# Fitting a Helical Minibinder to a Bacterial Globin

A lone histidine stood out in the target site, beside a broad hydrophobic pocket rimmed with arginines. The target was a bacterial globin domain-containing protein, and the binder was a 65-residue design built from three helices. Every structure and binding outcome here came from computational prediction, not measurement.

Target sequence: MLSQKSIDIVKSTAPILKQNGLQITNKMYEIMFSNHPEVKEKFDMSAQADGSQPARLASAIYNYASKIDDLSALKPMVERIANRHVQTHVLPEEYSIVGSSLLQAMQDILGEVITDEVMAAWTEAYQALSDIFIAREHDIYQEQKSVIAP

Starting binder: MSPDYREEYRELIEDLRRYVEDPSEEAREELEVALFLFFLDAVLSGDPGAFEAYQEFARELDRAQ

Backbone model:
Amino acid sequence: MLSQKSIDIVKSTAPILKQNGLQITNKMYEIMFSNHPEVKEKFDMSAQADGSQPARLASAIYNYASKIDDLSALKPMVERIANRHVQTHVLPEEYSIVGSSLLQAMQDILGEVITDEVMAAWTEAYQALSDIFIAREHDIYQEQKSVIAP
Amino acid sequence: MSPDYREEYRELIEDLRRYVEDPSEEAREELEVALFLFFLDAVLSGDPGAFEAYQEFARELDRAQ
């Protein structure tokens, strides 16, 4: 469960991430494509065009952390995304593709502002979000196994 | 063949239209969360069309501010 300390840290640091959002997102794509060349190949045209929208990624994690107990507005979207991830065989460890790249980009761009404590808080926040998807995807997979038994 | 992201994108566009016509902090926060989830979906599913749609939507949201 996401701690109140981590929520407070995420809330207090989100504005400076937003202010530096263009640089953070560009760095995130650089890190992600370097670590996952197969992803880069699929997105080359899109990545060249994207210089514009980093702040919202960091802010979305903060807004989610503030409302973790009430996801009613997002439940249909979570359900549809989870089903799509099962159908495309997304593995639980693959959530780190996005999470680790974003977190490393924050540290690379903001340096000493991203202390160990700040990094731990954002890491916990992302894990709380991805665990919602991973748990739902696991349940969907189990349902499919019970229907498709030979 | 990858499952189709277009239903999610249509819903994001509808949410943006509602936000523009009736702005609120709550509506903006929900839209920002939905945008991040769409990005996560696009990257993990490996769908370049979804990723391009994410970038287009993010630009539109920025202009709506």

The binder's second helix lay in the pocket, reaching the target's His85, while its first helix faced the target's Arg80 and Arg84. Each candidate carried mutations to the incumbent, the best binder so far, and was compared with it.

## 1. Positions 32 and 37

Glu32 to Arg and Leu37 to Val made predicted binding far weaker, and no reliable pose emerged. Glu32 had formed a salt bridge with the target's Arg56, which an arginine would probably repel. Leu37 had rested against the target's Met77, Leu129 and Phe133, where valine would reach less far. The starting design remained the incumbent.

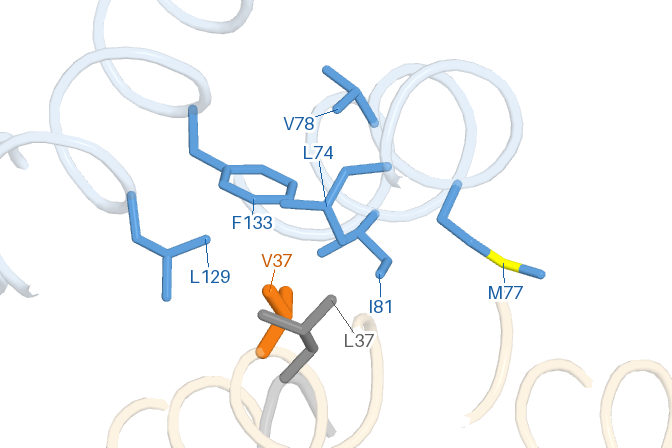
Leu37 to Val near the target's Met77, Leu129 and Phe133, with the old side chain gray, the new one orange and target residues blue. The close-ups each come from a single predicted structure, whose polar contacts are dashed; a bond that most other predictions lack is treated as absent in the text.

## 2. Positions 40, 41 and 65

With Leu40 to Pro, Asp41 to Glu and Gln65 to His, predicted affinity fell sharply. The binder could not be placed confidently. Leu40 had packed against the target's Tyr95 and Val98, and Asp41 had bonded to its Arg84 and His85, while Gln65 was peripheral. Proline, which interrupts helical hydrogen bonding, was the likeliest culprit.

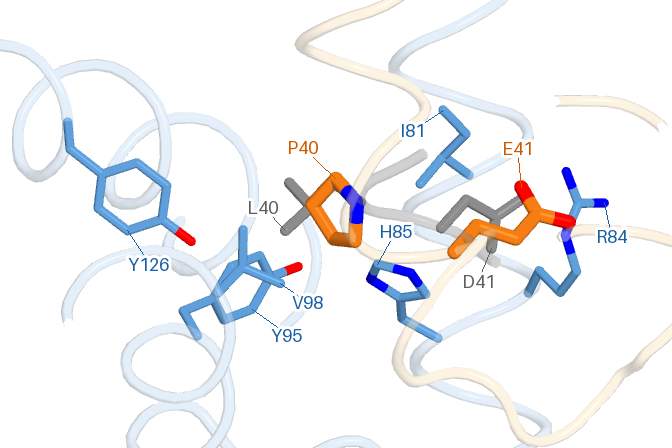
Asp41 to Glu and Leu40 to Pro, laid onto the earlier pose near the target's Arg84, His85, Tyr95 and Val98.

## 3. Positions 3 and 8

Pro3 to Leu and Glu8 to Ile raised predicted affinity. In the N-terminal loop, Pro3 had only grazed the target's Arg84; Leu3 packed against the target's Asn83 and Gln87 and made a backbone hydrogen bond to Arg84. Ile8 kept contact with the target's Arg80 but gave up glutamate's salt bridges to Arg80 and Arg84. Packing along these long polar side chains may have outweighed the lost charge pairing. Both mutations entered the incumbent.

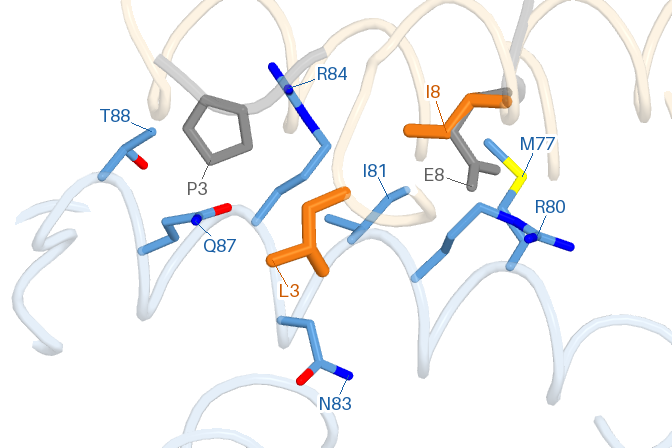
Glu8 to Ile and Pro3 to Leu beside the target's Arg80, Asn83, Arg84 and Gln87.

## 4. Positions 35 and 47

Predicted binding was much weaker after Leu35 to Phe and Asp47 to Asn, with no dependable pose. Neutral asparagine could not reproduce the salt bridge from loop residue Asp47 to the target's Arg84. Leu35 had lacked a steady target contact in the incumbent, so its contacts offered no explanation.

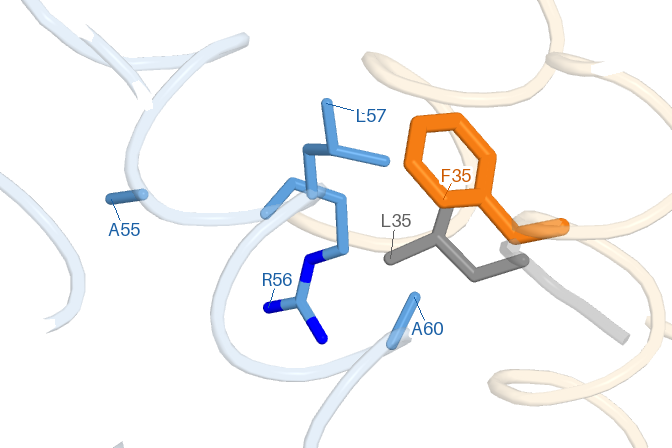
Leu35 to Phe near the target's Arg56, Leu57 and Ala60.

## 5. Positions 3 and 39

Leu3 to Val and Phe39 to Gln brought a steep fall in predicted affinity. Val3 still lay against the target's rim. Phe39, however, had nestled among the target's Met28, Tyr29, Leu57 and Val98, whereas Gln39 hydrogen-bonded to its Gln53 instead. Vacating that hydrophobic recess probably cost more than the polar bond returned.

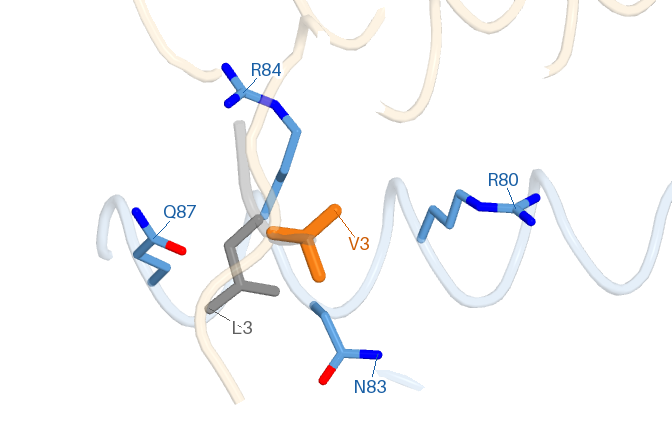
Leu3 to Val beside the target's Arg80, Asn83, Arg84 and Gln87.

## 6. Position 45

Ser45 to Thr strengthened predicted binding. At the end of the second helix, serine had hydrogen-bonded to the target's Arg84 and touched its Thr88; threonine packed against both. Its extra methyl group plausibly improved the fit, and elsewhere the binder's Phe36 regained contact with the target's Leu57. This single mutation joined the incumbent.

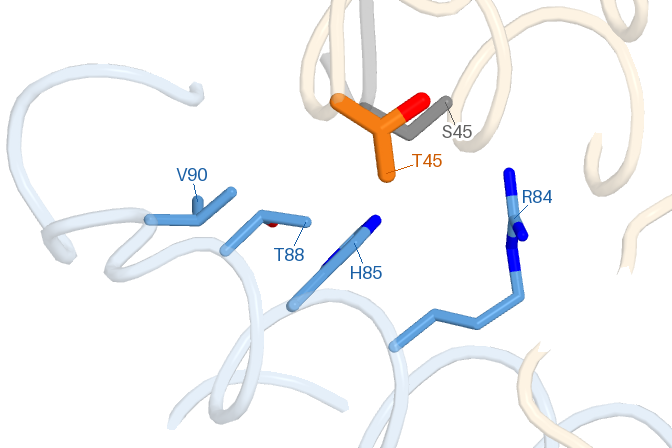
Ser45 to Thr near the target's Arg84, His85 and Thr88.

## 7. Position 44

Predicted affinity fell with Leu44 to Tyr. Leucine had sat against the target's His85, Val90 and Tyr95. Tyrosine kept those neighbors, reached the target's Glu94 and Val98, and hydrogen-bonded to its Tyr126 and Tyr95 backbone. Yet the binder's Leu3 and Glu29 lost polar bonds elsewhere, suggesting that the bulkier ring disturbed how the whole binder was seated.

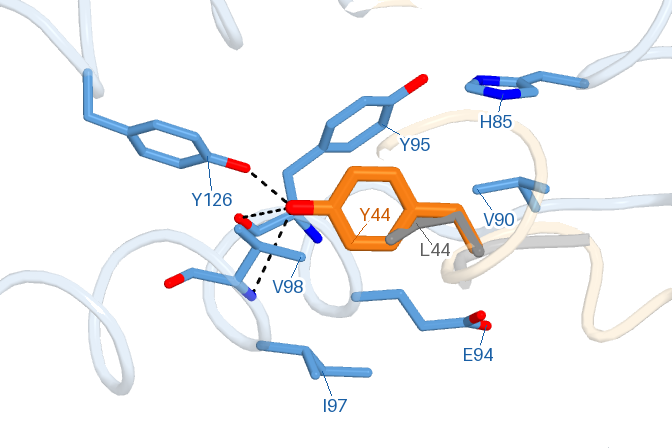
Leu44 to Tyr among the target's His85, Val90, Tyr95 and Tyr126.

## 8. Positions 30 and 34

Glu30 to Asp and Ala34 to Ile left predicted binding far weaker. Asp30 gained a salt bridge to the target's Lys67, and Ile34 added the target's Leu74 to alanine's contact with Met77. Meanwhile the binder's Phe36 lost the target's Val98, and Leu3 loosened its hold. Isoleucine may have wedged the helix outward, and both new residues favor helices less than those they replaced.

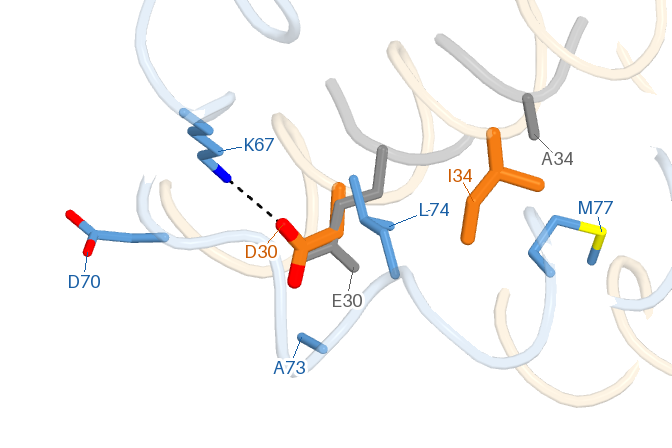
Glu30 to Asp and Ala34 to Ile near the target's Lys67, Leu74 and Met77.

## 9. Positions 5 and 55

After Tyr5 to Lys and Gln55 to Leu, predicted affinity dropped heavily. Position 5, in the first helix, only brushed the target's Arg84 before and after. In the third helix, Leu55 replaced glancing contacts with packing on the target's Gln53. The binder's Phe36 lost the target's Val98 and Tyr126, but the local changes did not explain why.

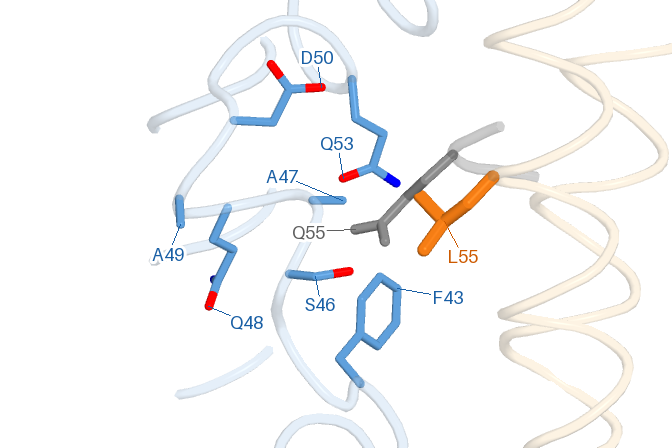
Gln55 to Leu near the target's Phe43, Asp50 and Gln53.

## 10. Positions 29, 30 and 36

Glu29 to Gln, Glu30 to Ile and Phe36 to Leu greatly weakened predicted binding. Gln29 touched the target's Lys67 without the former salt bridge, and Ile30 picked up its Leu74. Leu36 kept phenylalanine's contacts with the target's Leu57, Ala60, Ile61 and Leu129 but missed Val98 and Tyr126. An underfilled pocket was a plausible cause.

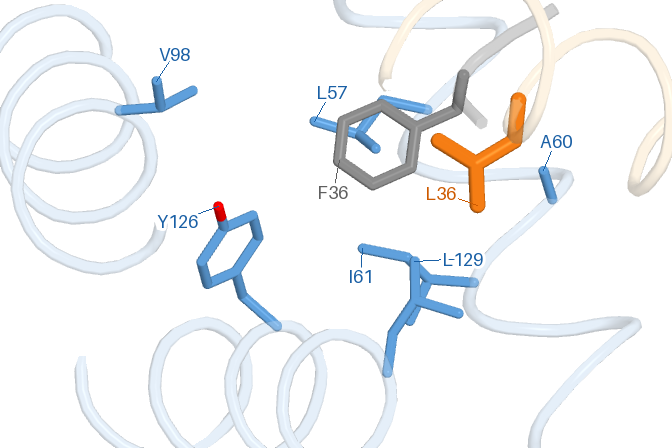
Phe36 to Leu among the target's Leu57, Ile61, Val98, Tyr126 and Leu129.

## 11. Positions 38 and 44

Phe38 to Gln and Leu44 to Ala lowered predicted affinity. Gln38 scarcely reached the target's Met77, on which phenylalanine had rested, and Ala44 lost leucine's close packing against the target's His85, Val90 and Tyr95. Both probably buried less hydrophobic surface. Together with candidate 7, this suggested that position 44 suited a medium-sized nonpolar side chain.

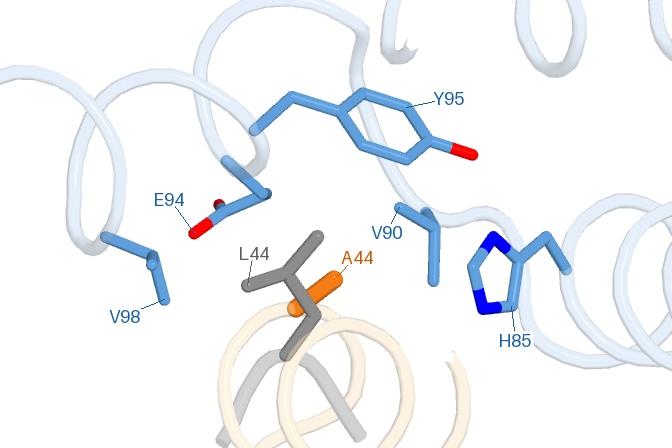
Leu44 to Ala beside the target's His85, Val90 and Tyr95.

## 12. Positions 39 and 61

With Phe39 to Thr and Leu61 to Ile, predicted binding was far weaker and the pose became uncertain. Threonine was probably too small and polar for the recess beside the target's Met28 and Tyr29. The change at position 61, where leucine had leaned on the target's Arg56, was chemically milder but was not tested alone.

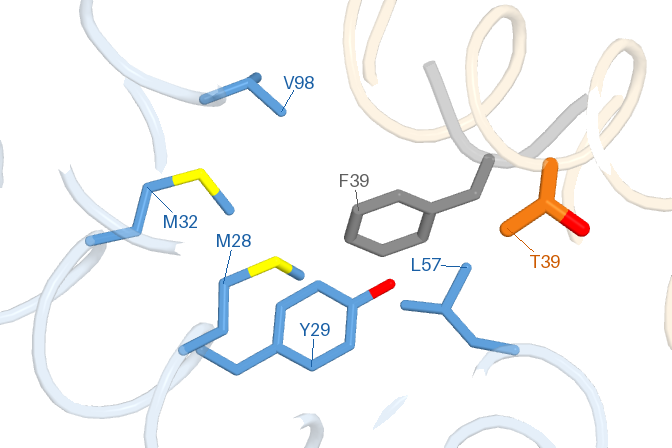
Phe39 to Thr near the target's Met28, Tyr29, Leu57 and Val98.

## 13. Positions 32, 36 and 39

Glu32 to Asp, Phe36 to Tyr and Phe39 to Glu sent predicted affinity steeply down. The binder adopted a different pose. The hydrogen bond from position 32 moved from the target's Ser59 to its Asn63, Tyr36 bonded to the target's His85, and Glu39 left the recess to pair with the target's Arg56. The new polar groups apparently found partners at the expense of hydrophobic packing.

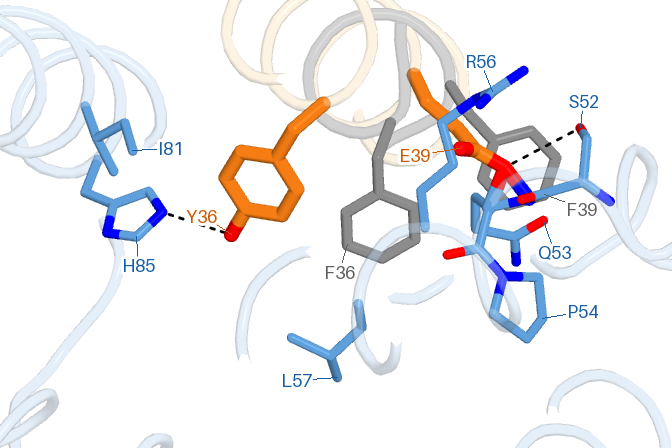
Phe36 to Tyr and Phe39 to Glu near the target's Gln53, Arg56 and His85, with the old binder laid onto the new pose.

## 14. Positions 7, 12 and 39

A large loss of predicted affinity followed Glu7 to Asp, Leu12 to Lys and Phe39 to Trp. In the first helix, Asp7 largely withdrew from the target's Arg80, and Lys12 lost leucine's packing on its Met77. Trp39 kept the target's Met28 and Val98 but exchanged Tyr29 and Leu57 for Gln53, hinting that the larger ring fitted the recess poorly.

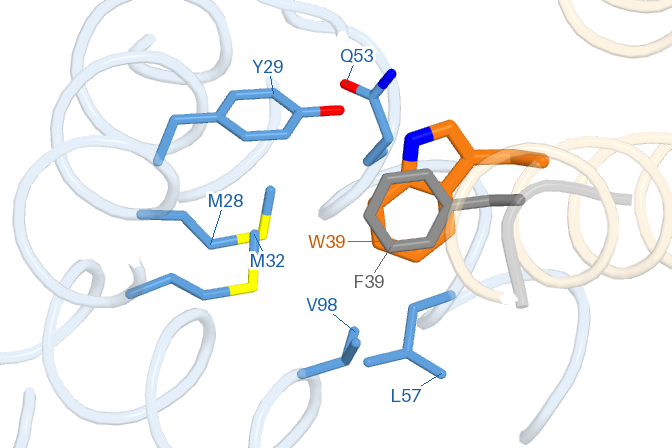
Phe39 to Trp among the target's Met28, Tyr29, Gln53, Leu57 and Val98.

## 15. Positions 30 and 37

Glu30 to Met and Leu37 to Pro made predicted binding much weaker. Position 30 went from faint target contact to nothing steady. Pro37 retained the target's Phe133 but lost leucine's contacts with Met77 and Leu129, and it probably strained the middle of the binding helix as well.

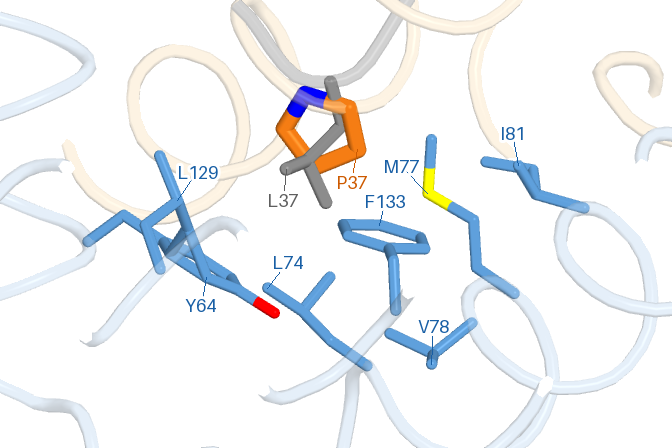
Leu37 to Pro near the target's Met77, Leu129 and Phe133.

## 16. Positions 7, 32 and 35

Predicted affinity fell a long way with Glu7 to Phe, Glu32 to Met and Leu35 to Met. Phe7 and Met35 kept their predecessors' packing on the target's Arg80 and Arg56, respectively. Met32 touched the target's Asn63 but lost glutamate's hydrogen bond to its Ser59. Removing acidic groups from beside an arginine-rich rim may have contributed.

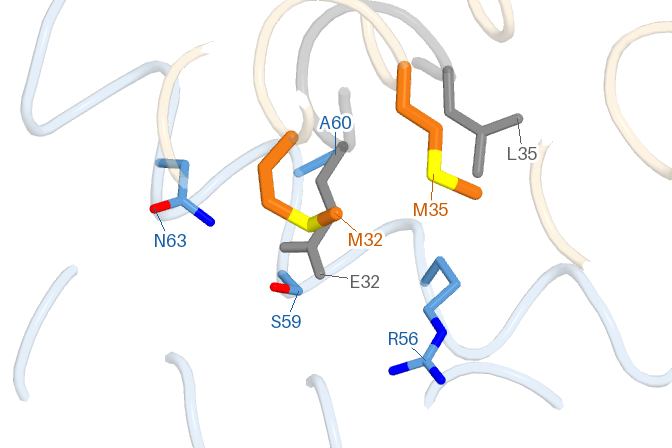
Glu32 to Met and Leu35 to Met beside the target's Arg56, Ser59 and Asn63.

## 17. Positions 1, 29 and 31

Met1 to Ser, Glu29 to Ile and Leu31 to Ile gave stronger predicted binding. Positions 1 and 31 had no steady target contact before or after. Ile29 traded a salt bridge to the target's Lys67 for packing against it, while keeping contact with Asn63. Nearby, the binder's Val33 also reached Lys67, and Glu32 hydrogen-bonded to the backbone of the target's Ala60. This end of the helix may have settled more snugly, though no mutation could be credited alone. All were carried into the incumbent.

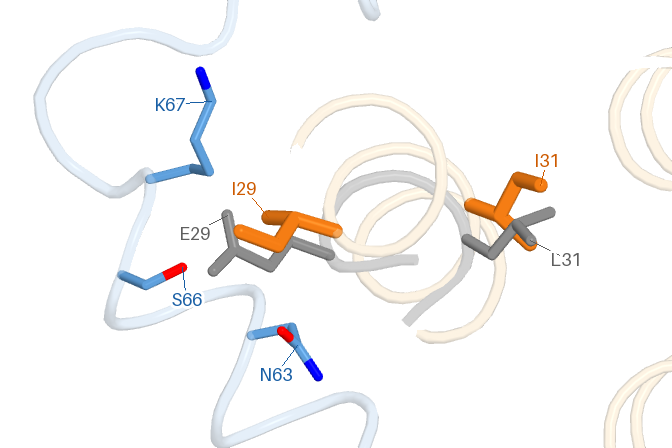
Glu29 to Ile and Leu31 to Ile near the target's Asn63, Ser66 and Lys67.

## 18. Positions 35 and 39

Leu35 to Pro and Phe39 to Tyr sharply reduced predicted affinity. The pose shifted, and Pro35 lost leucine's packing on the target's Arg56 and Ala60. Tyr39 kept the target's Leu57 but left the rest of the recess and hydrogen-bonded to its Asp50. A distorted helix, a hydroxyl poorly suited to burial, or both could have been responsible.

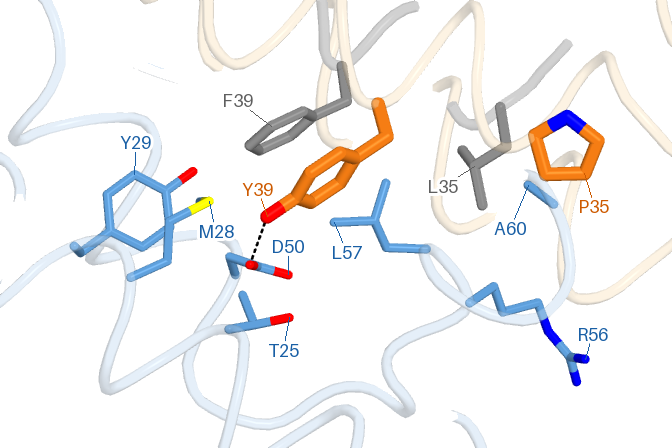
Phe39 to Tyr and Leu35 to Pro near the target's Tyr29, Asp50, Arg56 and Leu57.

## What the target asked of a binder

Candidate 17 was the best design, with a confidently modelled interface and far stronger predicted binding than the start. It carried Met1 to Ser, Pro3 to Leu, Glu8 to Ile, Glu29 to Ile, Leu31 to Ile and Ser45 to Thr.

Final binder: SSLDYREIYRELIEDLRRYVEDPSEEARIEIEVALFLFFLDAVLTGDPGAFEAYQEFARELDRAQ

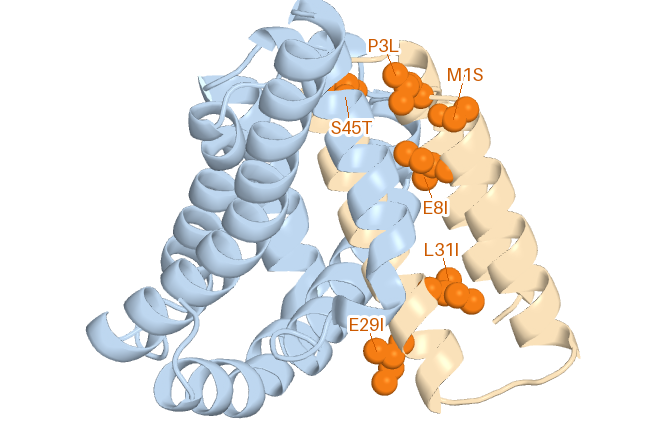
The final complex, with the target pale blue, the binder pale orange and side chains that differ from the start as orange spheres.

The predictions favored an unbroken second helix filling the pocket with nonpolar side chains: phenylalanine at binder positions 36 and 39, and leucine at 37, 40 and 44. Most changes there came with other mutations, so individual preferences remained inferences; only the preference for Leu44 over tyrosine was isolated.

At the rim, the predictions favored a mixture. The binder's Glu11, Glu32, Asp41, Asp47 and Asp62 paired with the target's arginines, while Leu3, Ile8, Ile29 and Thr45 packed against polar side chains there. They disfavored designs with proline in the binding helix, polar or resized residues in the pocket, or added bulk at position 34. A new salt bridge or hydrogen bond was no guarantee of stronger predicted binding when packing was lost elsewhere.